Student: The target is the bacterial UPF0102 protein KDL29_10530: MGSKDFGGLGEELAARLMESQGMEILERNLHIGKLGELDIVALDGETLVFCEVKCKHSNQELGGFHAINFGKQQQVKRLAGAFLVGFEGEFRYCRFDAVEVVVDIEGKAEPVVNQLKDAWR

The starting design is a 70-residue minibinder: MLEVKFFKILSNGKVTGVMVAFDEDDPLLFFRFREDGKAFFELFTNEPIEEISQEEALRLIREAKERLRR

This is the structural model for those sequences.
């Protein structure tokens, strides 16, 4: 699977999971000037959710969920702030979630979608 | 979960921008009004700030945009 299609698959699966949990997807792949891109922005009741998606092959890691590194965590917080400055919707809280999508290297099994809600602060 | 706070940025007693902060965190991100009539994002300021509501923040941004469109 090509790298571009690979990331898109991961994001689509993450969005479907979040919708199945009752979240409303507000934005996907939102570019904010020179600051970067937010993967998924969703509303979970009164909570704005900023979800980062990482896609990897099954042979890269067994038995663990990978945290988003500190630099990326800070970048996402800055992007969330930029989104919030102009956000006209109602909310009370925000939350940073991580979704890891593990694609079977051999293609025999369906992708595994792992979610960590409130993954960093 | 985090509570989100909004601030106005003051320069010589005049509002020059709006900021967002998370309750446990530094950095702050803000929206500032430029001379050329466009808004820009800035990561940091040492200018005085005052906390405001989300509604007031949106009002300030809308007013600045209307003024700049003339």
């Amino acid at each position: 699977m090509g790298s571009k299609d690979f990331g898109g698959l991961g994001e689509e699966l993450a969005a479907r999971l979040m919708e199945s949990q009752g979240m409303e997807i507000l934005e996907r792949n939102l570019h904010i000037g020179k600051l970067g891109e937010l993967d998924i922005v969703a509303l979970d009741g009164e909570t704005l959710v900023f979800c980062e998606v990482k896609c990897k092959h099954s042979n890269q890691e067994l038995g663990g969920f990978h945290a988003i590194n500190f630099g990326k965590q800070q970048q996402v917080k800055r992007l969330a702030g930029a989104f919030l400055v102009g956000f006209e919707g109602e909310f009370r809280y925000c939350r940073f979630d991580a979704v890891e999508v593990v694609v079977d290297i051999e293609g025999k099994a369906e992708p595994v979608v792992n979610q960590l809600k409130d993954a960093w602060r | 979960m985090l509570e989100v706070k909004f601030f106005k940025i003051l320069s010589n007693g005049k509002v020059t921008g709006v900021m967002v902060a998370f309750d446990e965190d530094d950095p702050l991100l803000f929206f500032r009004f430029r001379e050329d009539g466009k808004a820009f994002f800035e990561l940091f300021t040492n200018e005085p700030i005052e906390e405001i509501s989300q509604e007031e923040a949106l009002r300030l941004i809308r007013e600045a945009k209307e003024r700049l469109r003339r």

How does it sit?

Tutor: The binder's first strand pairs with the target's strand at Cys94. Its sheet covers the target helix running from Lys77 to Gly86, and its own helix meets the target loop around Glu88 and Phe91. All structures and outcomes here are computed, with nothing measured in an assay.

Student: The first candidate has Val4→Ala, Glu24→Ser and Gln54→Glu. Val4 rests on target Leu84, Phe91 and Cys94, Glu24 forms a salt bridge with Arg121, and Gln54 touches Phe91 and hydrogen-bonds to the backbone of Phe87 and Gly89. Better binder, worse, or equivalent?

Tutor: Far worse, as predicted, with no reliable placement on the target. Alanine offers less packing, serine lacks the charge, and glutamate cannot donate hydrogen bonds as glutamine does. Any of these could contribute.

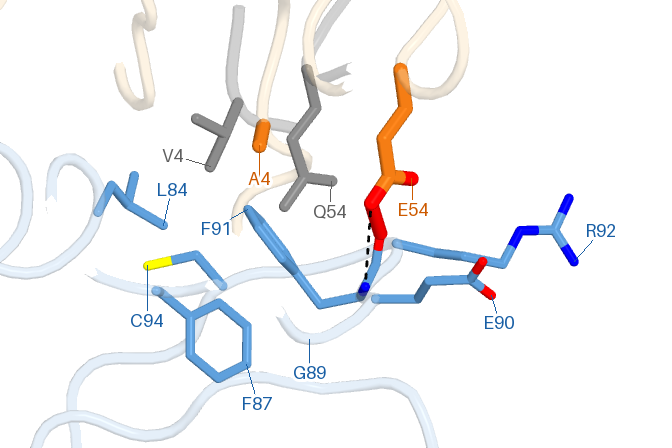
Val4→Ala and Gln54→Glu near target Leu84, Phe87, Gly89 and Phe91, with old side chains gray, new ones orange and target residues blue. Each close-up shows one of several predicted models, with close polar atoms joined by dashes; a bond that most other predictions lack is treated as absent in the text.

Student: Binder Leu43 lies against target Arg78. Would Leu43→Trp bind more weakly than the working design, or more strongly?

Tutor: Probably neither; the predictions are roughly equal. Tryptophan keeps that contact, and binder Leu28 reaches Lys77. This loop seems to have room for bulk without rewarding it.

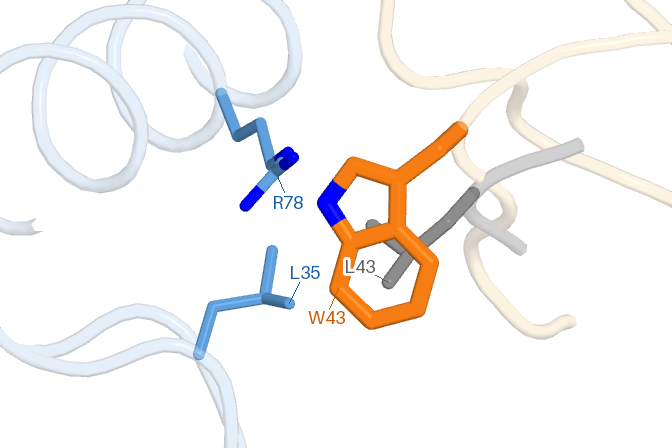
Leu43→Trp beside target Leu35 and Arg78.

Student: Binder Leu29 touches target Arg78, Gly81 and Ala82. Does Leu29→Ser reduce affinity?

Tutor: No, predicted affinity stays about the same. Serine makes no lasting contact, while binder Val4 gains a backbone hydrogen bond to Arg92. Leucine's packing appears dispensable.

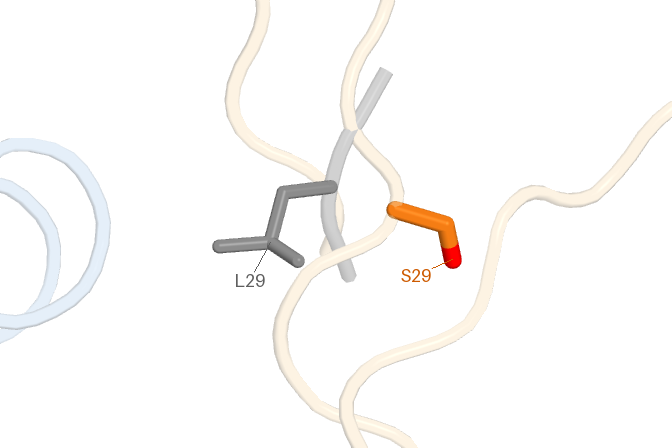
Leu29→Ser, with the old binder laid onto the new pose.

Student: Binder Phe22 spans target Lys77, Ala80, Gly81, Leu84 and Cys94. Is Phe22→Leu an improvement?

Tutor: No, it is predicted to be on par. Leucine only grazes Lys77, Cys94 and Phe96, but binder Val4 picks up Arg92 and Tyr93, which may compensate.

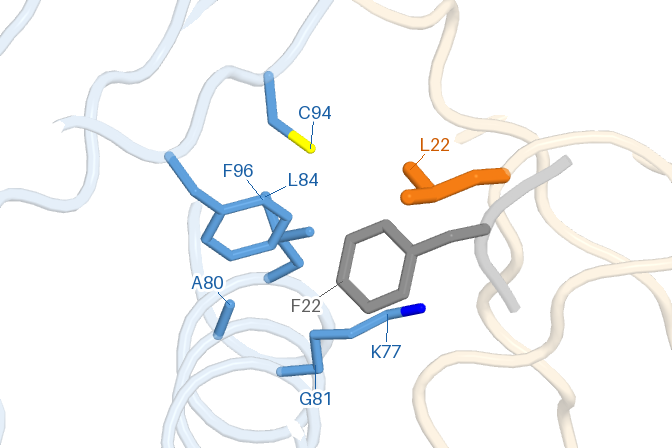
Phe22→Leu among target Lys77, Leu84, Cys94 and Phe96.

Student: And Phe22→Ile, replacing the same ring: better, worse, or equivalent?

Tutor: Equivalent in the predictions. Isoleucine just brushes target Lys77 and Cys94, and Val4 makes the same gains. A smaller hydrophobic side chain apparently suffices here.

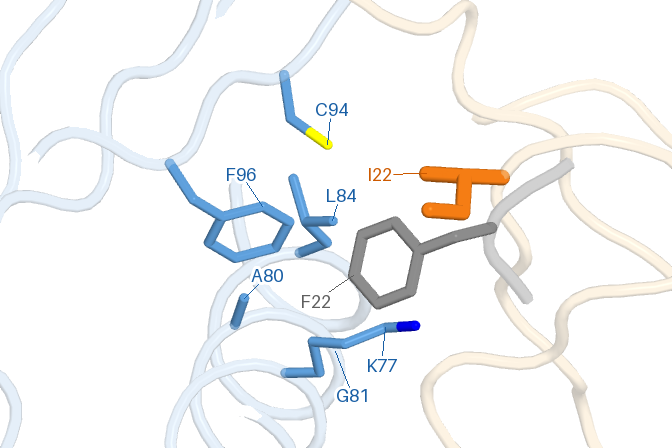
Phe22→Ile among target Lys77, Leu84, Cys94 and Phe96.

Student: Next come Val4→Pro, Val20→Glu and Asp25→Glu. Val4 sits on target Leu84, Phe91 and Cys94, Val20 on Leu84 and Val85, and Asp25 pairs with Lys77. Weaker or stronger?

Tutor: Most likely much weaker; the model finds no convincing complex. Proline could disrupt the pairing strand, and glutamate at 20 would put charge against a greasy surface, though this candidate cannot separate the effects.

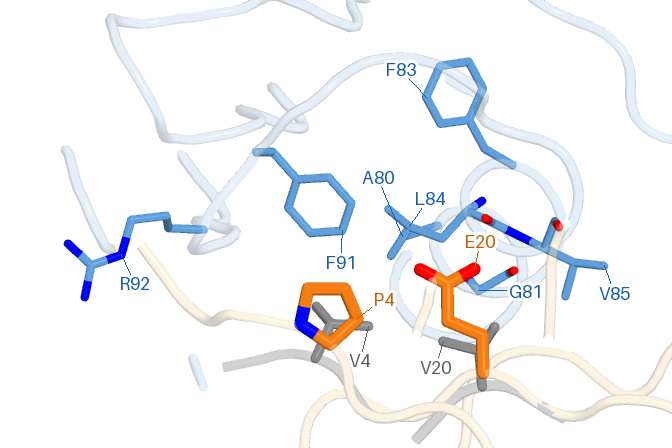
Val4→Pro and Val20→Glu laid onto the earlier pose, near target Leu84, Val85 and Phe91.

Student: Consider Leu2→Phe, Val20→Tyr and Pro27→Asn. Leu2 bonds to target Cys94 through the backbone and touches it, Phe96 and Arg121. Val20 covers Leu84 and Val85, and Pro27 skims Gln74. Do they reduce affinity?

Tutor: Yes, predicted affinity falls. Phe2 keeps leucine's contacts, and Asn27 has none that persist. Tyr20 hydrogen-bonds to Leu84's backbone but leaves Val85, while binder Val4 loses Leu84. Tyrosine may crowd that patch, although the other replacements could also be responsible.

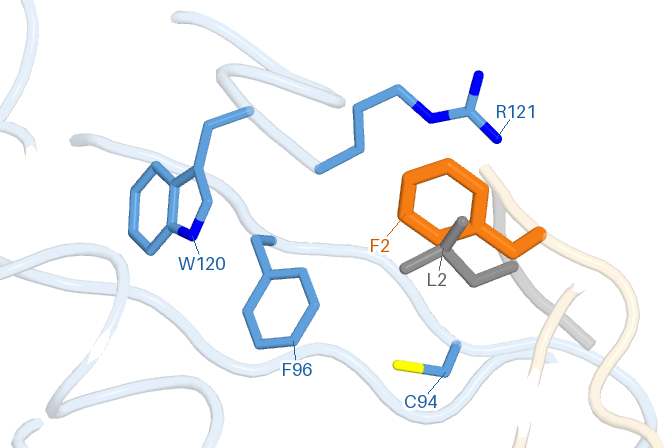
Leu2→Phe beside target Cys94, Phe96, Trp120 and Arg121.

Student: Now Phe6→Gln, Val20→Leu and Phe41→Ile. Phe6 meets target Phe91, Val20 meets Leu84 and Val85, and Phe41 meets Leu35 and Ala82. An improvement?

Tutor: No, a large predicted step backward, without a trustworthy pose. Removing both aromatic rings while reshaping position 20 may spoil the fit of the sheet.

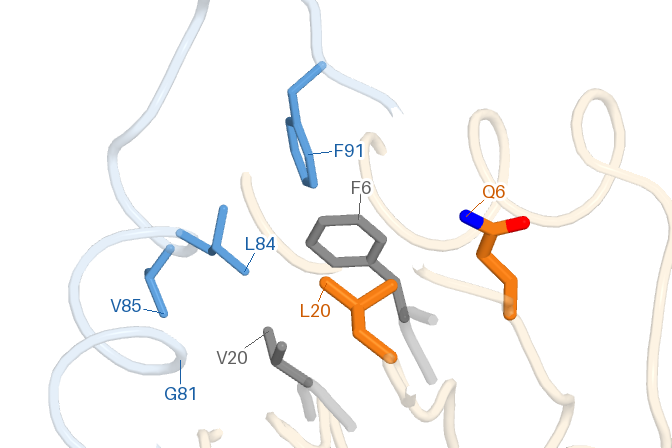
Val20→Leu and Phe6→Gln near target Gly81, Leu84, Val85 and Phe91.

Student: Evaluate Phe6→Pro, Leu29→Asn and Leu58→Ala. Phe6 contacts target Phe91, Leu29 the helix around Gly81, and Leu58 the stretch from Gly86 to Glu88.

Tutor: A much worse binder, by prediction, and its position is uncertain. Since 29 tolerated serine, I suspect the proline in the strand or the lost bulk at 58, but neither is isolated.

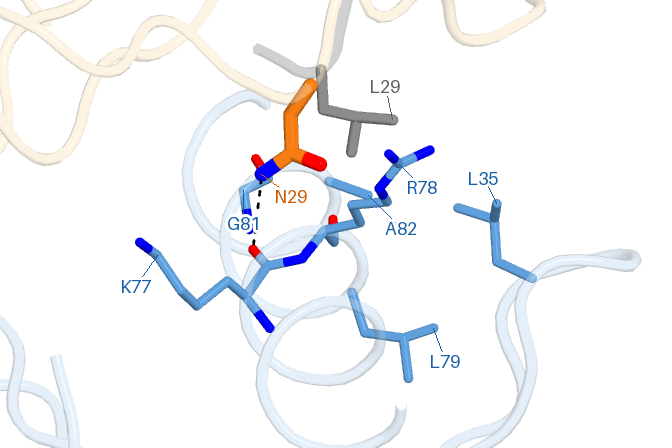
Leu29→Asn near target Arg78, Gly81 and Ala82.

Student: Would Leu29→Val, replacing the leucine on target Arg78, Gly81 and Ala82, bind more weakly or more strongly?

Tutor: More strongly, the model expects, and this becomes the working design. Valine holds no consistent target contact here, and neither did serine, so contacts don't explain the gain. Valine's branching close to the backbone suits strands and may steady the binder's sheet.

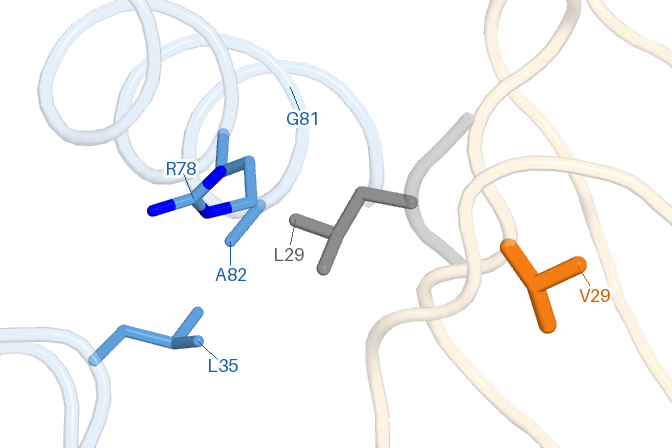
Leu29→Val near target Leu35, Arg78, Gly81 and Ala82.

Student: On that design, take Phe6→Ser, Val20→Arg and Leu58→Phe. Phe6 touches target Phe91, Val20 now lightly touches Gly81, Leu84 and Val85, and Leu58 lies along Gly86 to Glu88. Is affinity reduced?

Tutor: Yes, predicted affinity drops sharply, and no dependable pose emerges. Polar and charged side chains would plausibly suit the hydrophobic patch poorly, and the larger ring at 58 might also interfere.

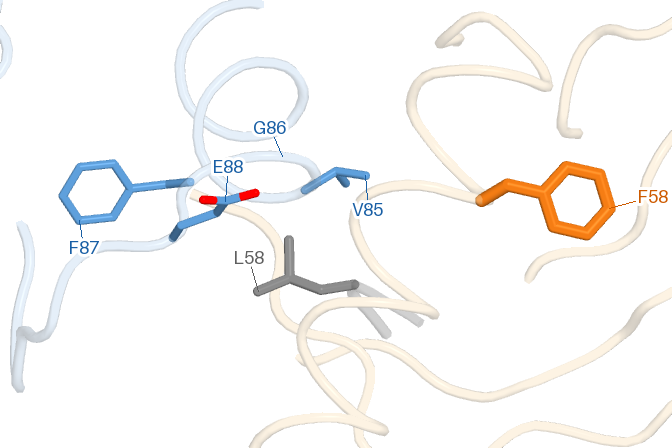
Leu58→Phe laid onto the earlier pose, beside target Val85, Gly86, Phe87 and Glu88.

Student: In the working design, binder Phe41 leans on target Arg78. Is Phe41→Pro an improvement?

Tutor: No, it is a predicted step backward. Proline touches Leu35 instead. It is smaller and lacks a backbone NH, so it probably costs both packing and strand regularity.

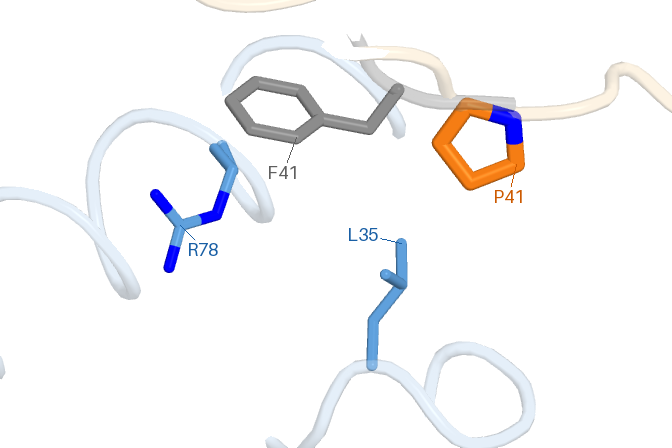
Phe41→Pro near target Leu35 and Arg78.

Student: Evaluate Phe6→Tyr, where the binder's ring sits against target Phe91.

Tutor: Equivalent, as modelled. Tyrosine keeps Phe91 and adds a hydrogen bond to Leu84's backbone. That bond may only repay the cost of taking the hydroxyl out of water.

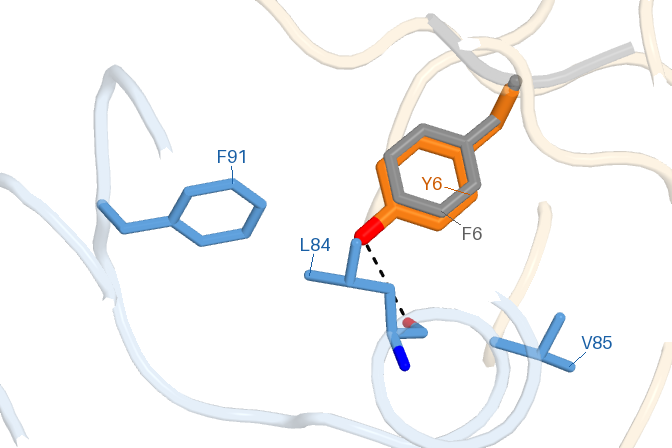
Phe6→Tyr beside target Leu84, Val85 and Phe91.

Student: Next are Asp26→Ser, Phe30→Ile and Glu42→Val. Asp26 and Glu42 have no regular target partners, while Phe30 currently covers target Arg78, Gly81, Ala82 and Val85. Weaker or stronger?

Tutor: Stronger, most likely, so all three enter the working design. None of the new residues stays in contact with the target. Elsewhere, binder Val4 gains Tyr93 and a backbone bond to Arg92, and Leu28 gains Lys77, while Leu2 and Phe22 lose some packing. Such shifts also appeared in candidates that were on par, so they are an incomplete explanation. Isoleucine and valine may favor the sheet, but no single replacement can be credited.

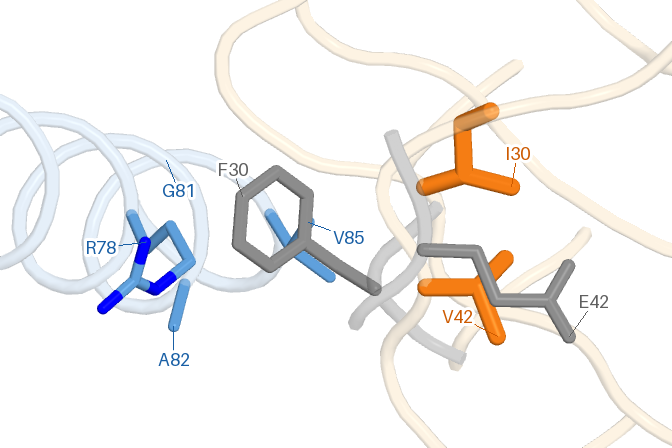
Phe30→Ile and Glu42→Val, with target Arg78, Gly81, Ala82 and Val85.

Student: Now Leu28→Pro, Phe41→Pro and Gln54→Arg. Leu28 touches target Lys77 and Gly81, Phe41 is back on Leu35 and Ala82, and Gln54 holds the backbone of Phe87 and Gly89 and touches Phe91. Do they reduce affinity?

Tutor: Yes, greatly, according to the prediction. Arg54 preserves glutamine's contacts, but Pro28 comes away from the target, Pro41 hardly reaches Leu35, and binder Val4 loses Phe91 and its Arg92 bond. The prolines are the likelier cause, since both interrupt strands.

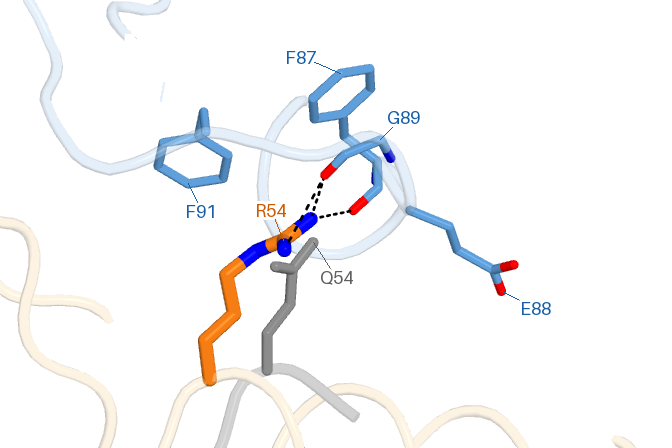
Gln54→Arg beside target Phe87, Glu88, Gly89 and Phe91.

Student: Ile61, in the binder's helix, rests on target Val85. Is Ile61→Val an improvement?

Tutor: No, it is a big predicted step backward. Valine still touches Val85, but binder Val4 loses Tyr93 and its Arg92 bond, and Leu28 loses Gly81, while Leu2 regains some packing. The contacts don't readily explain so large a drop. Perhaps isoleucine's extra carbon helps seat the helix between the binder's sheet and the target.

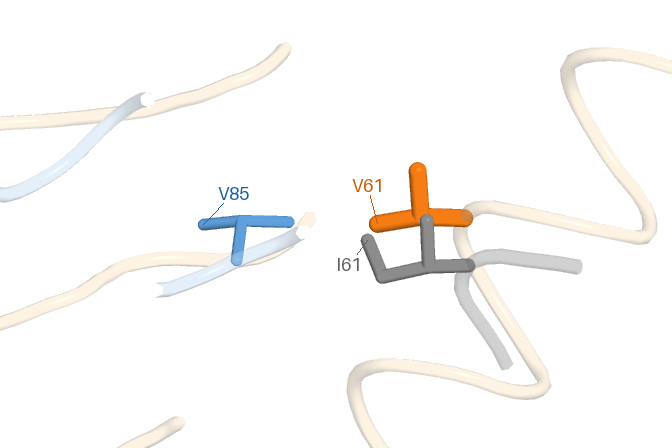
Ile61→Val beside target Val85.

Student: Evaluate Leu28→Pro alone, replacing the leucine on target Lys77 and Gly81.

Tutor: A far worse binder in the predictions. Proline has no stable target contact, and binder Val4 again loses its Arg92 bond, along with Tyr93. This replacement could thus account for much of the earlier combination's decline, probably through lost packing and a distorted strand.

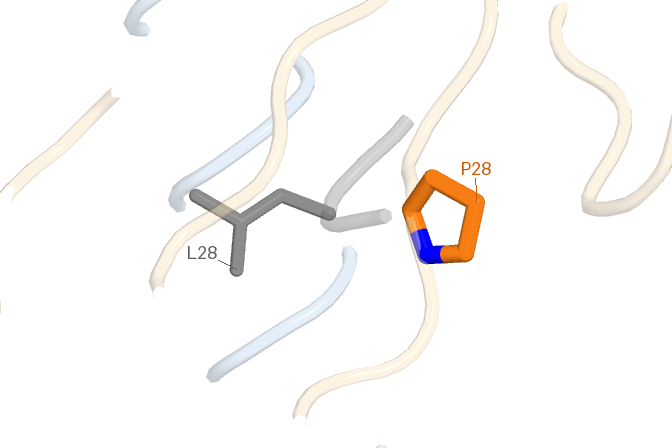
Leu28→Pro, with the old binder laid onto the new pose.

Student: Binder Ala39 has no persistent target contact. Would Ala39→Leu bind more weakly or more strongly?

Tutor: Probably neither, with roughly equal predictions. Leucine also stays off the target. Binder Phe6 gains Leu84 and Val85 as Val20 and Phe31 lose Val85, so the packing seems merely redistributed.

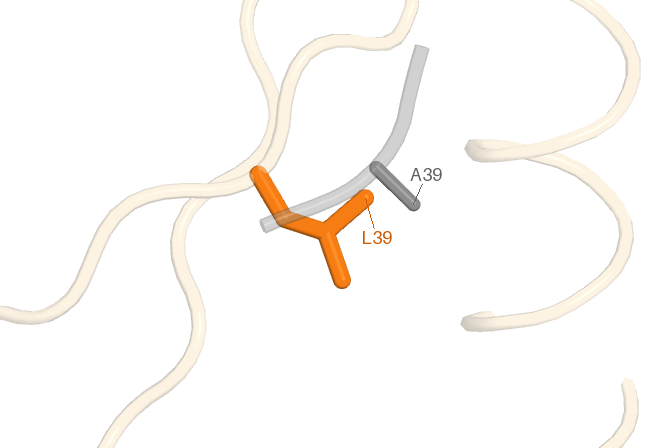
Ala39→Leu, with no target residue close enough to draw.

Student: Binder Val4 now touches target Leu84, Phe91, Tyr93 and Cys94 and bonds to Arg92's backbone. Does Val4→Ala alone reduce affinity?

Tutor: Yes, it lowers predicted affinity. Alanine retains only Phe91, the backbone bond disappears, and binder Gln54 loses its Phe91 contact. Valine likely both fills this hydrophobic hollow and keeps the strands aligned.

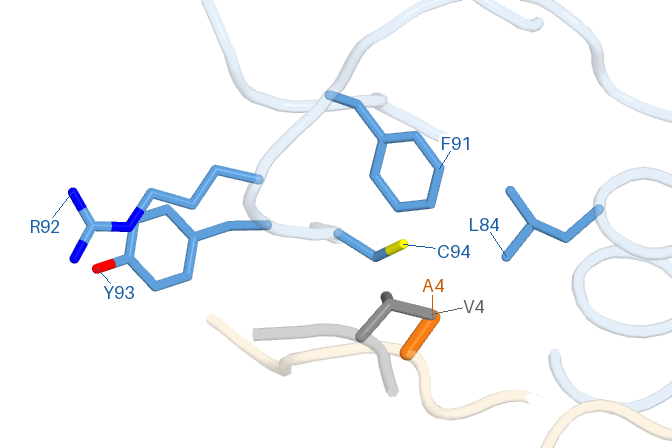
Val4→Ala among target Leu84, Phe91, Arg92, Tyr93 and Cys94.

Student: Which design is best overall?

Tutor: The one carrying Asp26→Ser, Leu29→Val, Phe30→Ile and Glu42→Val. It is predicted to bind far better than the start, with a confidently modelled interface: MLEVKFFKILSNGKVTGVMVAFDEDSPLVIFRFREDGKAFFVLFTNEPIEEISQEEALRLIREAKERLRR

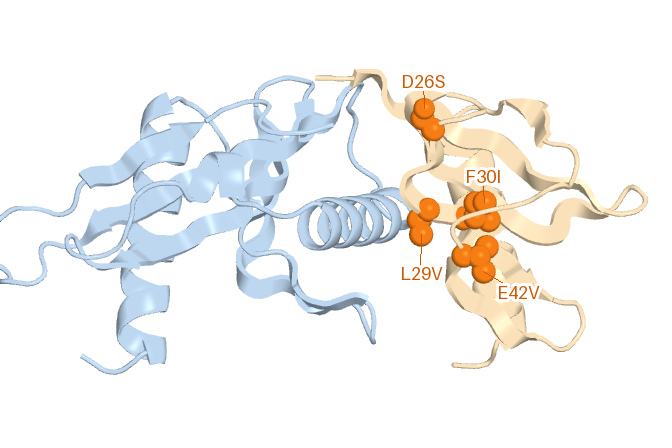
The whole final complex, with the target pale blue, the binder pale orange and side chains that differ from the start as orange spheres.

Student: So what does this target want from a binder?

Tutor: The predictions favor an edge strand whose positions 2 and 4 pair with target Cys94 and Arg92, with valine at 4 packed against Leu84 and Phe91. They favor hydrophobic cover for the target helix: leucine at 28 on Lys77 and Gly81, phenylalanine at 41 on Leu35 and Ala82, and isoleucine at 61 on Val85. Position 6 accepts phenylalanine or tyrosine against Phe91. Keeping Val20, Gln54 and Leu58 looks prudent, though they changed only in combinations.

Positions 22, 39 and 43 tolerate other hydrophobic side chains. The predicted gains come with strand-friendly valine at 29 and the joint replacements at 26, 30 and 42, which add little direct contact. The predictions argue against proline in the strands, against shrinking 4 or 61, and, less certainly, against charge facing target Leu84 and Val85.